Mutating a minibinder against superoxide dismutase

The target is superoxide dismutase [Mn/Fe].

Target sequence: MVSFKRYELPPLPYNYNALEPYIIEEIMKLHHQKHHNTYVKGANAALEKIEKHLKGEIQIDVRAVMRDFSFNYAGHIMHTIFWPNMAPPGKGGGTPGGRVADLIEKQFGGFEKFKALFSAAAKTVEGVGWGVLAFDPLTEELRILQVEKHNVLMTAGLVPILVIDVWEHAYYLQYKNDRGSYVENWWNVVNWDDVEKRLEQALNNAKPLYLLPQ

Starting binder sequence: RRRRSADDVLIAMYRLADADDDDDFFASNPESRRQFHELLDQLLDALDRRHPHDSDAEKRRRRREIRSAFDEFMANPSNPDSFDEFISFVRQYL

Co-folded model of the target and the binder:
Amino acid sequence: MVSFKRYELPPLPYNYNALEPYIIEEIMKLHHQKHHNTYVKGANAALEKIEKHLKGEIQIDVRAVMRDFSFNYAGHIMHTIFWPNMAPPGKGGGTPGGRVADLIEKQFGGFEKFKALFSAAAKTVEGVGWGVLAFDPLTEELRILQVEKHNVLMTAGLVPILVIDVWEHAYYLQYKNDRGSYVENWWNVVNWDDVEKRLEQALNNAKPLYLLPQ
Amino acid sequence: RRRRSADDVLIAMYRLADADDDDDFFASNPESRRQFHELLDQLLDALDRRHPHDSDAEKRRRRREIRSAFDEFMANPSNPDSFDEFISFVRQYL
Repeated sequence: MVSFKRYELPPLPYNYNALEPYIIEEIMKLHHQKHHNTYVKGANAALEKIEKHLKGEIQIDVRAVMRDFSFNYAGHIMHTIFWPNMAPPGKGGGTPGGRVADLIEKQFGGFEKFKALFSAAAKTVEGVGWGVLAFDPLTEELRILQVEKHNVLMTAGLVPILVIDVWEHAYYLQYKNDRGSYVENWWNVVNWDDVEKRLEQALNNAKPLYLLPQ
Repeated sequence: RRRRSADDVLIAMYRLADADDDDDFFASNPESRRQFHELLDQLLDALDRRHPHDSDAEKRRRRREIRSAFDEFMANPSNPDSFDEFISFVRQYL
């Protein structure tokens, strides 16, 4: 029997109003319940079409279905990272500690220079997309990326550890045209503990995946 | 009645897109579609007011380009990305 496992919408790790005043409850509800949920449904719908095709039940447009899967899966995984990358003000915000702070100091010359560069990358994403801080298993260094949509310009080898959604649905009801203010206020809710945890996971697990010489 | 800013019209459009509980994300019924067209006209007027020194030719070009993007959005009512892409396109004129 041909069968693929399905994705599920993960719950938020906090209440929908927990990121106020930096991201309002109305945005968080729509973003999670409508937008993220649509990506989950879209990824599962693509898998269902492939199953039916393999069973001889339908003929699919393979190009269209594979593109649907890639886009919706990417939307699902990026949002799955985005929610725990944030925390209520107080727990969220501030500056990183640990290995994240050490790499930022070494590579970018300190948190303020890093913050300026990352903010500029997020603010200047063309159209809709993401600012991304990722771990590079080949060098054990951090890289800043711009991702368009959810999966355009994403690099397969890099492991995201901090992501900011700059699609209009992430900020427009509160910040209108001012993506810049959204990015600046978002720093107050960054969950540096989650970023540290993702870096530790990447350090422990990503090297074997890419077979770097020890 | 106060003229809406372009930003306020876009907010009204976004909330209209969100108001329907159907599987379609936005623009799922005739009344909503009519309201979107009314808001589009308000948006075009607001953008003309934002660029008071533009020529008639530039105003016509902007209106044509935005109507084309709007038509693409309205053709895909079940795709939440179409509306964000429409707003992102309009932002170049804000």

All structures and binding effects described here are computed predictions, not measurements.

Q: In the starting design, our first reference, binder loop residue Asp21 only grazes target Lys34. Is the binder predicted to bind better with p.Asp21Asn?

A: No, about the same, so the reference stays. Asn21 also grazes Lys34, while binder Glu85 loses its salt bridge to target Lys149. The charge at position 21 seems to matter little.

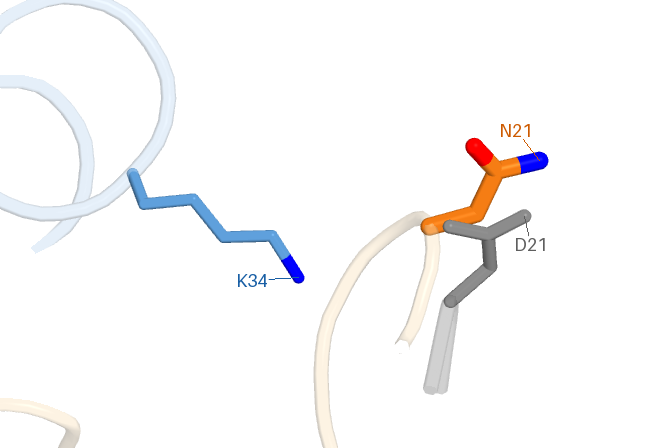
Close-up of p.Asp21Asn with target Lys34, showing the old side chain in gray, the new one in orange and target residues in blue. In every panel, a dashed line is a polar contact in that particular model; the text follows the consensus of the predictions, so the two can differ.

Q: Binder Asp7, in helix 1, hydrogen-bonds to target Tyr172 and rests against Lys176. How would you expect p.Asp7Asn to affect complex formation?

A: It is predicted to be favoured, and this variant becomes the reference. Asn7 keeps both contacts and adds a hydrogen bond to target Asn177, though binder Ile11 loses touch with target Leu173. An amide can donate hydrogen bonds as well as accept them, which may explain the gain.

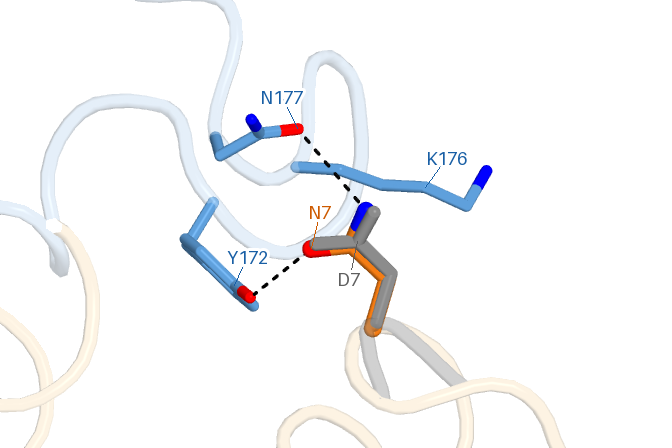
Close-up of p.Asp7Asn with target Tyr172, Lys176 and Asn177.

Q: Besides Asn7, consider binder Asp84 in helix 4, which lies against target Trp167, Glu168 and His169 and hydrogen-bonds to the last, and terminal Leu94, which touches target Asn177. Does p.Asn7Val + p.Asp84Arg + p.Leu94His improve predicted binding?

A: No, it makes it far worse, and no reliable bound structure emerges. Valine cannot make asparagine's side-chain hydrogen bonds, and arginine may be too large for the Asp84 site, but the three effects cannot be separated.

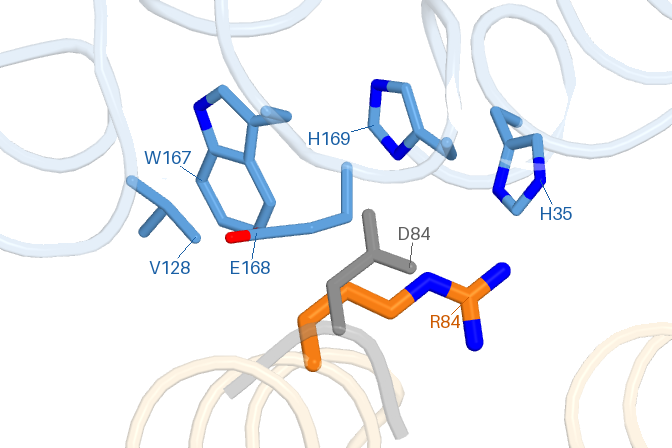
Close-up of p.Asp84Arg with target His35, Val128, Trp167, Glu168 and His169.

Q: Binder Leu10, in helix 1, packs against target Tyr172. What verdict would you give p.Leu10Val?

A: Neutral; predicted binding is flat, and Leu10 stays. Valine still reaches Tyr172, while contacts elsewhere are both gained and lost. A smaller hydrophobic side chain apparently suffices.

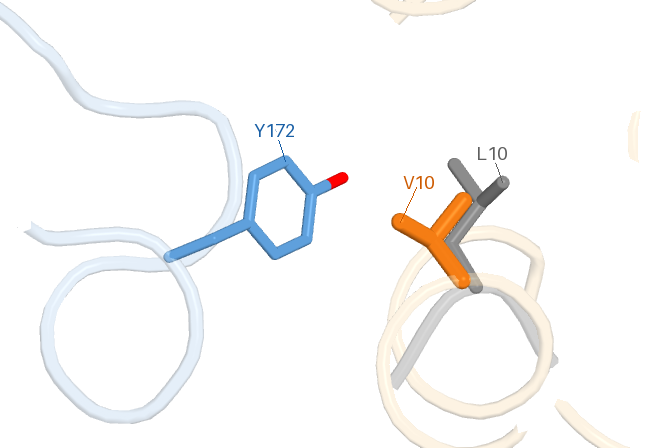
Close-up of p.Leu10Val with target Tyr172.

Q: Binder Tyr14, in helix 1, touches target His169 and Leu173. In helix 4, Pro80 touches target Thr38, and Ile87 meets target Glu168 and Tyr172. Can the p.Tyr14Phe + p.Pro80Tyr + p.Ile87Val variant out-bind the reference?

A: Yes, it is predicted to, and all three mutations carry forward. Phe14 adds target Glu168 and Tyr172 to the old contacts. Tyr80 trades Thr38 for target Lys34 and His35, hydrogen-bonding to the lysine, while Val87 keeps isoleucine's partners. Broader aromatic packing is a plausible cause, though no single mutation can be credited.

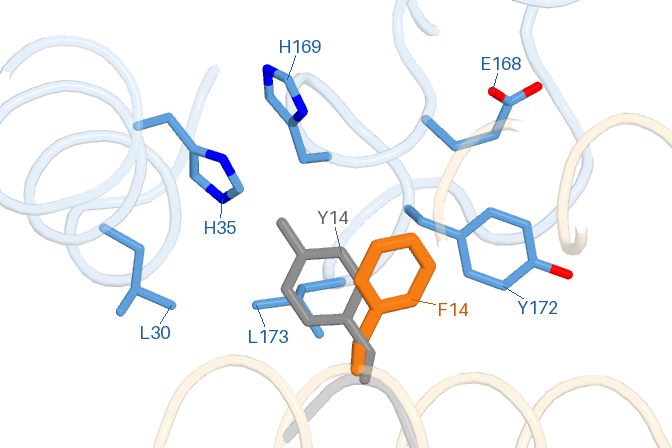
Close-up of p.Tyr14Phe with target Leu30, His35, Glu168, His169, Tyr172 and Leu173.

Q: Binder Ala17, in helix 1, brushes target Lys34. Binder Asp84 sits against target Trp167 and hydrogen-bonds to His169 and the Glu168 backbone, while Leu94 touches target Asn177. Is predicted binding better with p.Ala17Ser + p.Asp84Glu + p.Leu94Gln?

A: No, worse, and the reference stands. Ser17 and Glu84 keep the old contacts, and Gln94 adds a hydrogen bond to target Tyr172. However, binder Phe14, Glu85 and Arg91 lose packing against target Leu173, Val128 and Tyr172, respectively. The longer Glu84 might nudge the helices out of place, but the cause is unresolved.

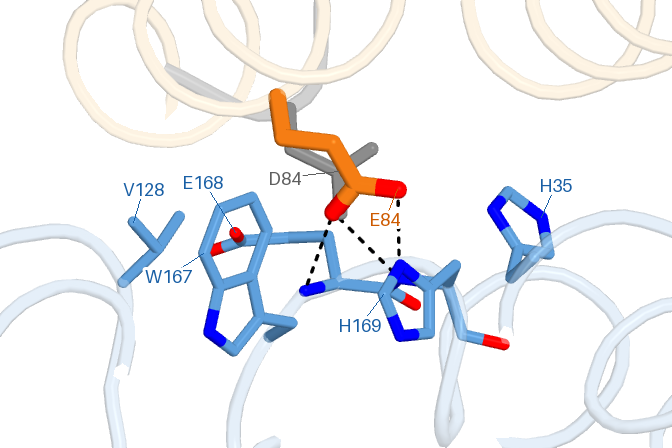
Close-up of p.Asp84Glu with target His35, Val128, Trp167, Glu168 and His169.

Q: Binder Asp18, in helix 1, touches target Leu30 and hydrogen-bonds to Lys34 through its backbone. Predict the effect of p.Asp18Tyr on complex formation.

A: Complex formation is predicted to be favoured, giving a new reference. Tyr18 gives up the Lys34 bond but keeps Leu30, and it both packs against and hydrogen-bonds to target His35. A ring with a polar tip probably suits this leucine and histidine pair better than a short acid does.

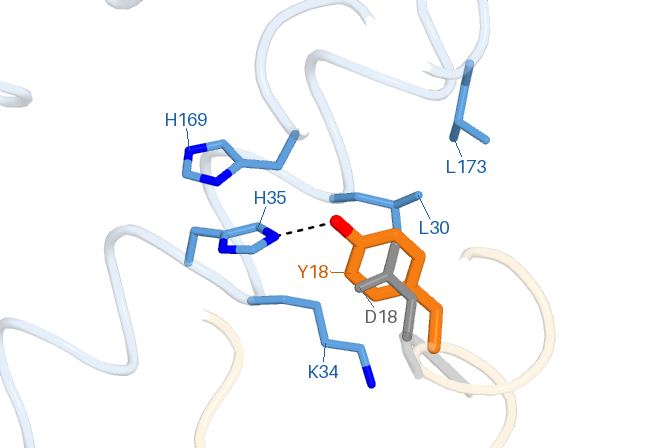
Close-up of p.Asp18Tyr with target Leu30, Lys34, His35, His169 and Leu173.

Q: In this reference, binder Asp21 forms a salt bridge with target Lys34. Does p.Asp21Glu improve predicted binding?

A: No, it is roughly neutral, so Asp21 remains. Glu21 barely reaches the lysine. As with the earlier asparagine, the result suggests that this loop contact contributes little.

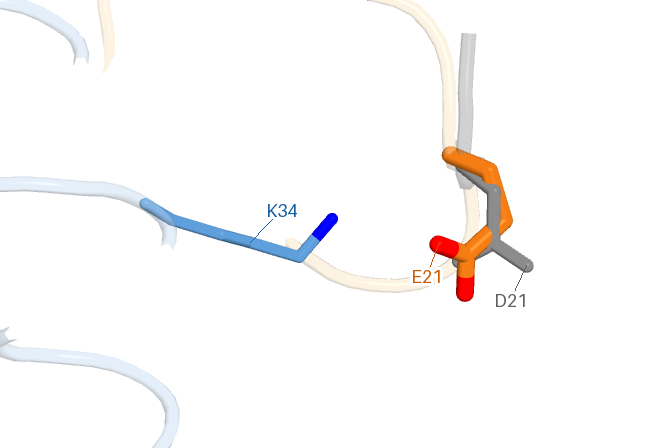
Close-up of p.Asp21Glu with target Lys34.

Q: Binder Phe14 nestles among target Glu168, His169, Tyr172 and Leu173. What is your verdict on p.Phe14Gln?

A: Strongly unfavourable; predicted binding drops sharply, and Phe14 stays. Gln14 retains only Leu173. A flexible polar side chain probably cannot fill the space that a flat, hydrophobic ring occupies.

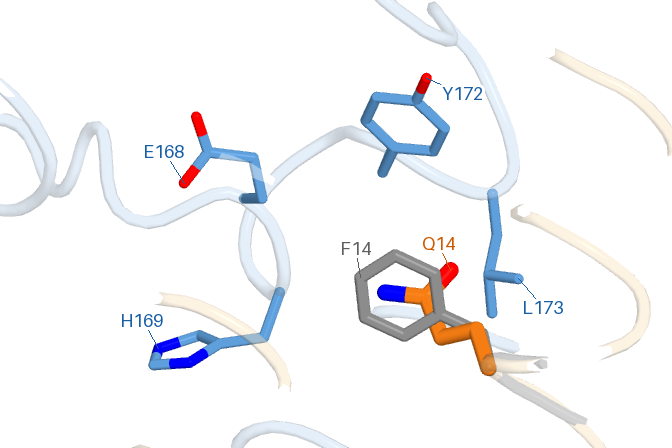
Close-up of p.Phe14Gln with target Glu168, His169, Tyr172 and Leu173.

Q: Binder loop residue Asp24 has no lasting target contact, and Val87 packs against target Glu168 and Tyr172. Binder Arg91, in helix 4, forms a salt bridge with that glutamate and touches target Asn177 and Arg179. Can p.Asp24His + p.Val87Asp + p.Arg91His out-bind the reference?

A: No, it is predicted to fall far short, with no dependable placement on the target. Asp87 would bring a negative charge beside Glu168 just as the compensating arginine disappears. That is a reasonable explanation, although none of these mutations is tested alone.

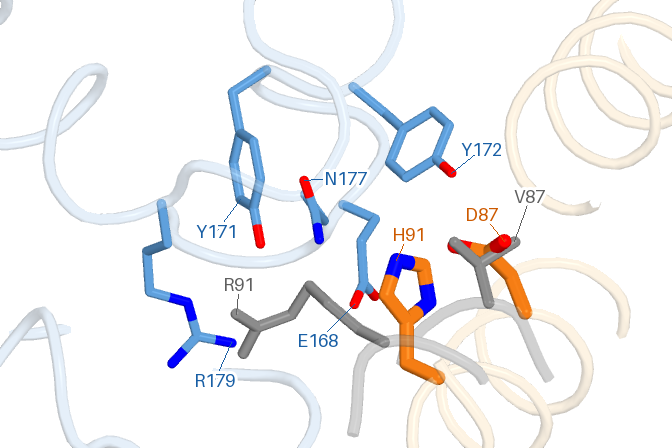
Close-up of p.Val87Asp + p.Arg91His with target Glu168, Tyr171, Tyr172, Asn177 and Arg179.

Q: Binder Ser88, in helix 4, touches target loop residue Gly127 and hydrogen-bonds to its backbone. Is the binder predicted to bind better with p.Ser88Ala?

A: No, about the same, and serine is kept. Ala88 loses the hydrogen bond but still touches Gly127 and adds target Glu168. The hydroxyl appears dispensable when the side chain remains small.

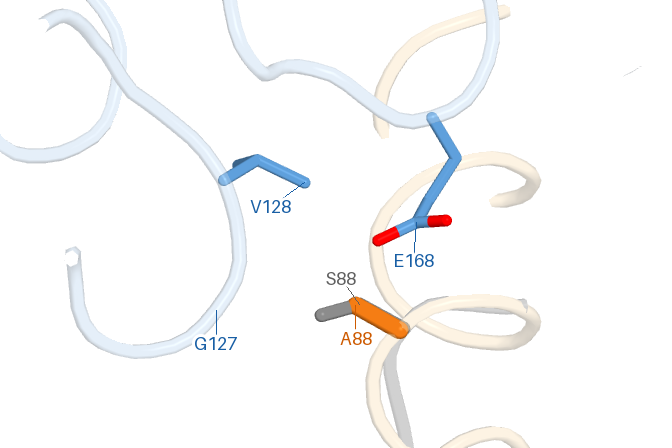
Close-up of p.Ser88Ala with target Gly127, Val128 and Glu168.

Q: Binder Gln92, in helix 4, makes no persistent contact with the target. What do you expect p.Gln92Arg to do to complex formation?

A: It is predicted to leave it essentially unaffected, and the reference is unchanged. Arg92 only skims target Glu126. Opposite charges probably gain little from so glancing an encounter.

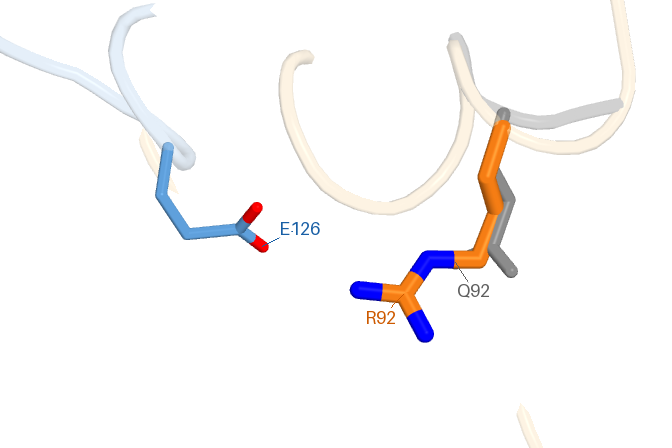
Close-up of p.Gln92Arg with target Glu126.

Q: Binder Asn7 touches target Lys176 and hydrogen-bonds to Tyr172 and to both the side chain and backbone of Asn177. Binder loop residue Asp20 grazes target Lys34, and Ser88 bonds to target Gly127. Does p.Asn7Arg + p.Asp20Glu + p.Ser88Phe improve predicted binding?

A: No, it makes it much worse, and the variant is dropped. Arg7 loses the bonds to Tyr172 and the Asn177 backbone, and Glu20 remains peripheral. Phe88 loses serine's hydrogen bond and presses against target Gly127, Glu168 and Arg179. Lost bonds at position 7 and crowding at 88 could both contribute.

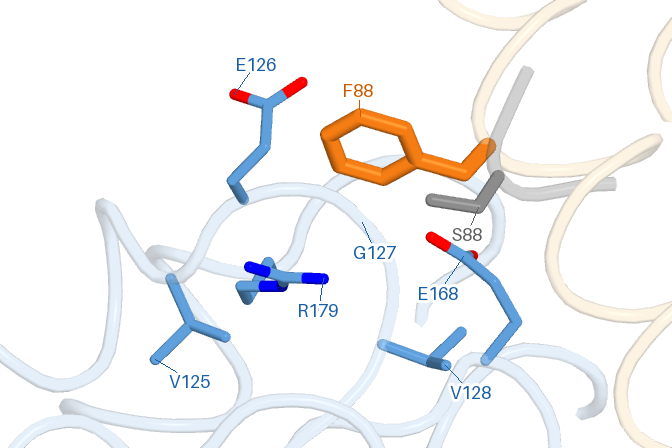
Close-up of p.Ser88Phe with target Val125, Glu126, Gly127, Val128, Glu168 and Arg179.

Q: Binder Phe14 lies among target Glu168, His169, Tyr172 and Leu173, Tyr18 meets target Leu30 and His35, and Leu94 touches target Asn177. How would you judge p.Phe14Gln + p.Tyr18Trp + p.Leu94Met?

A: Very unfavourable; predicted binding falls steeply, so the reference holds. Gln14 again keeps only Leu173. Trp18 gains target His169 but loses the His35 hydrogen bond, and Met94 still touches Asn177. Gln14 alone causes a large predicted loss, so it could account for this one, and the other mutations do not rescue it.

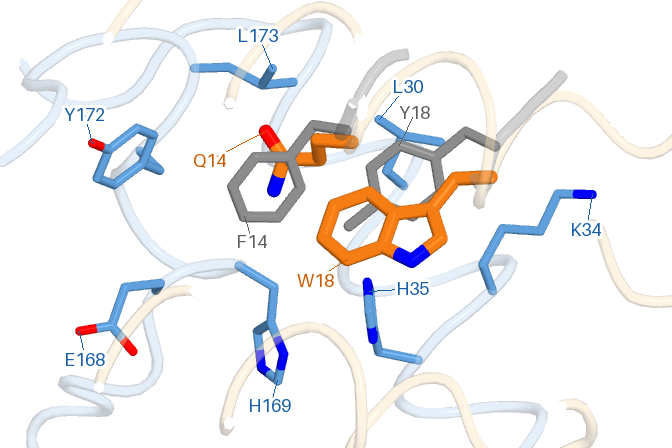
Close-up of p.Phe14Gln + p.Tyr18Trp with target Leu30, Lys34, His35, Glu168, His169, Tyr172 and Leu173.

Q: Binder Asn7 links target Tyr172 and Asn177 by hydrogen bonds while resting on Lys176. Can p.Asn7Lys out-bind the reference?

A: No, it is predicted to fall short, and Asn7 stays. Lys7 touches Lys176 and still bonds to Asn177, but like arginine it loses the bonds to Tyr172 and the Asn177 backbone. A long, positive side chain seems a poor match for these closely spaced partners, especially beside a target lysine.

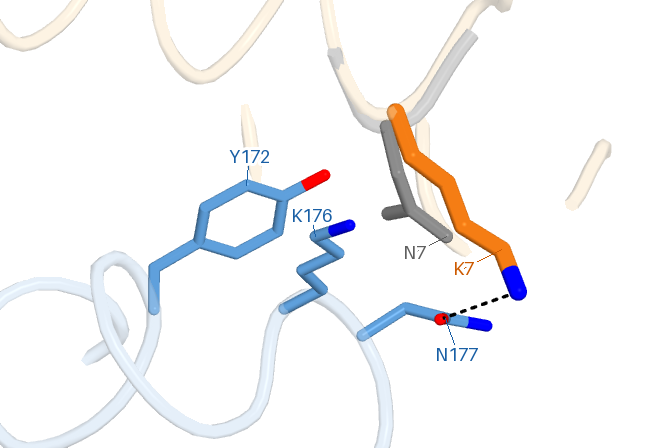
Close-up of p.Asn7Lys with target Tyr172, Lys176 and Asn177.

Q: Binder Arg15, in helix 1, forms a salt bridge with target Glu26, and Tyr18 touches target Leu30 and bonds to His35. Binder Asp81, in helix 4, hydrogen-bonds to target Tyr39 and lies against Phe71 and Trp167. Is predicted binding better with p.Arg15His + p.Tyr18Phe + p.Asp81Asn?

A: No, worse, and none is adopted. His15 replaces the salt bridge with a hydrogen bond and touches target Leu173. Phe18 only packs against His35, and Asn81 keeps its packing but loses the Tyr39 bond. The weakened polar contacts may add up, though their shares are unknown.

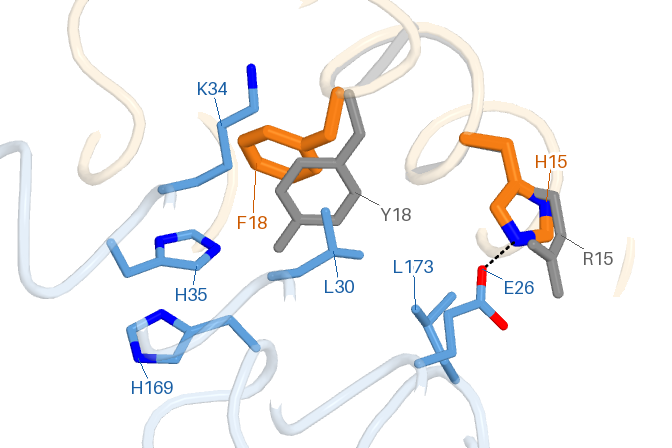
Close-up of p.Arg15His + p.Tyr18Phe with target Glu26, Leu30, Lys34, His35, His169 and Leu173.

The best design overall carries p.Asp7Asn + p.Tyr14Phe + p.Asp18Tyr + p.Pro80Tyr + p.Ile87Val. It is predicted to bind far better than the starting design, with a confidently modelled interface.

Final binder sequence: RRRRSANDVLIAMFRLAYADDDDDFFASNPESRRQFHELLDQLLDALDRRHPHDSDAEKRRRRREIRSAFDEFMANPSNYDSFDEFVSFVRQYL

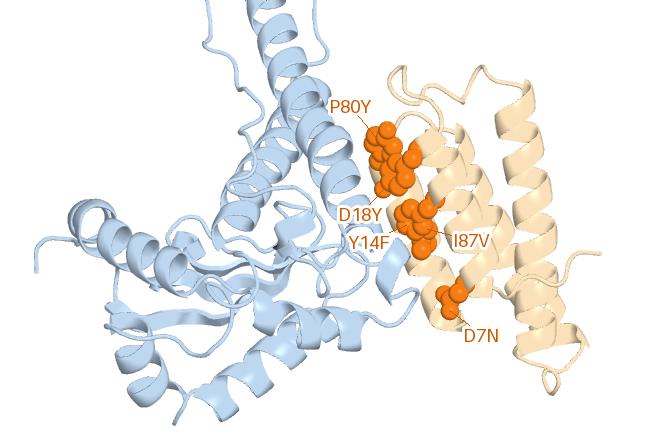
The whole final complex, with the target in pale blue, the binder in pale orange and side chains that differ from the start as orange spheres.

The predictions favour a binder whose helices 1 and 4 cover target Trp167 to Asn177 and the patch around Leu30 and His35. The clearest preferences are a short, neutral amide at binder position 7 for target Tyr172 and Asn177, an aromatic ring at 14 against target His169, Tyr172 and Leu173, and tyrosine at 18 for target Leu30 and His35.

Evidence from combined mutations is less certain, but supports keeping binder Tyr80 beside target Lys34 and His35, a hydrophobic residue at 87 and a small one at 88. It also supports binder Arg15, Asp81, Asp84 and Arg91, paired respectively with target Glu26, Tyr39, His169 and Glu168. Binder positions 10, 21 and 92 tolerate the substitutions tried, without predicted gain.

The predictions argue against glutamine at binder position 14 and long, positive side chains at 7. More tentatively, they discourage lengthening residue 84, placing an acid at 87 or adding bulk at 88.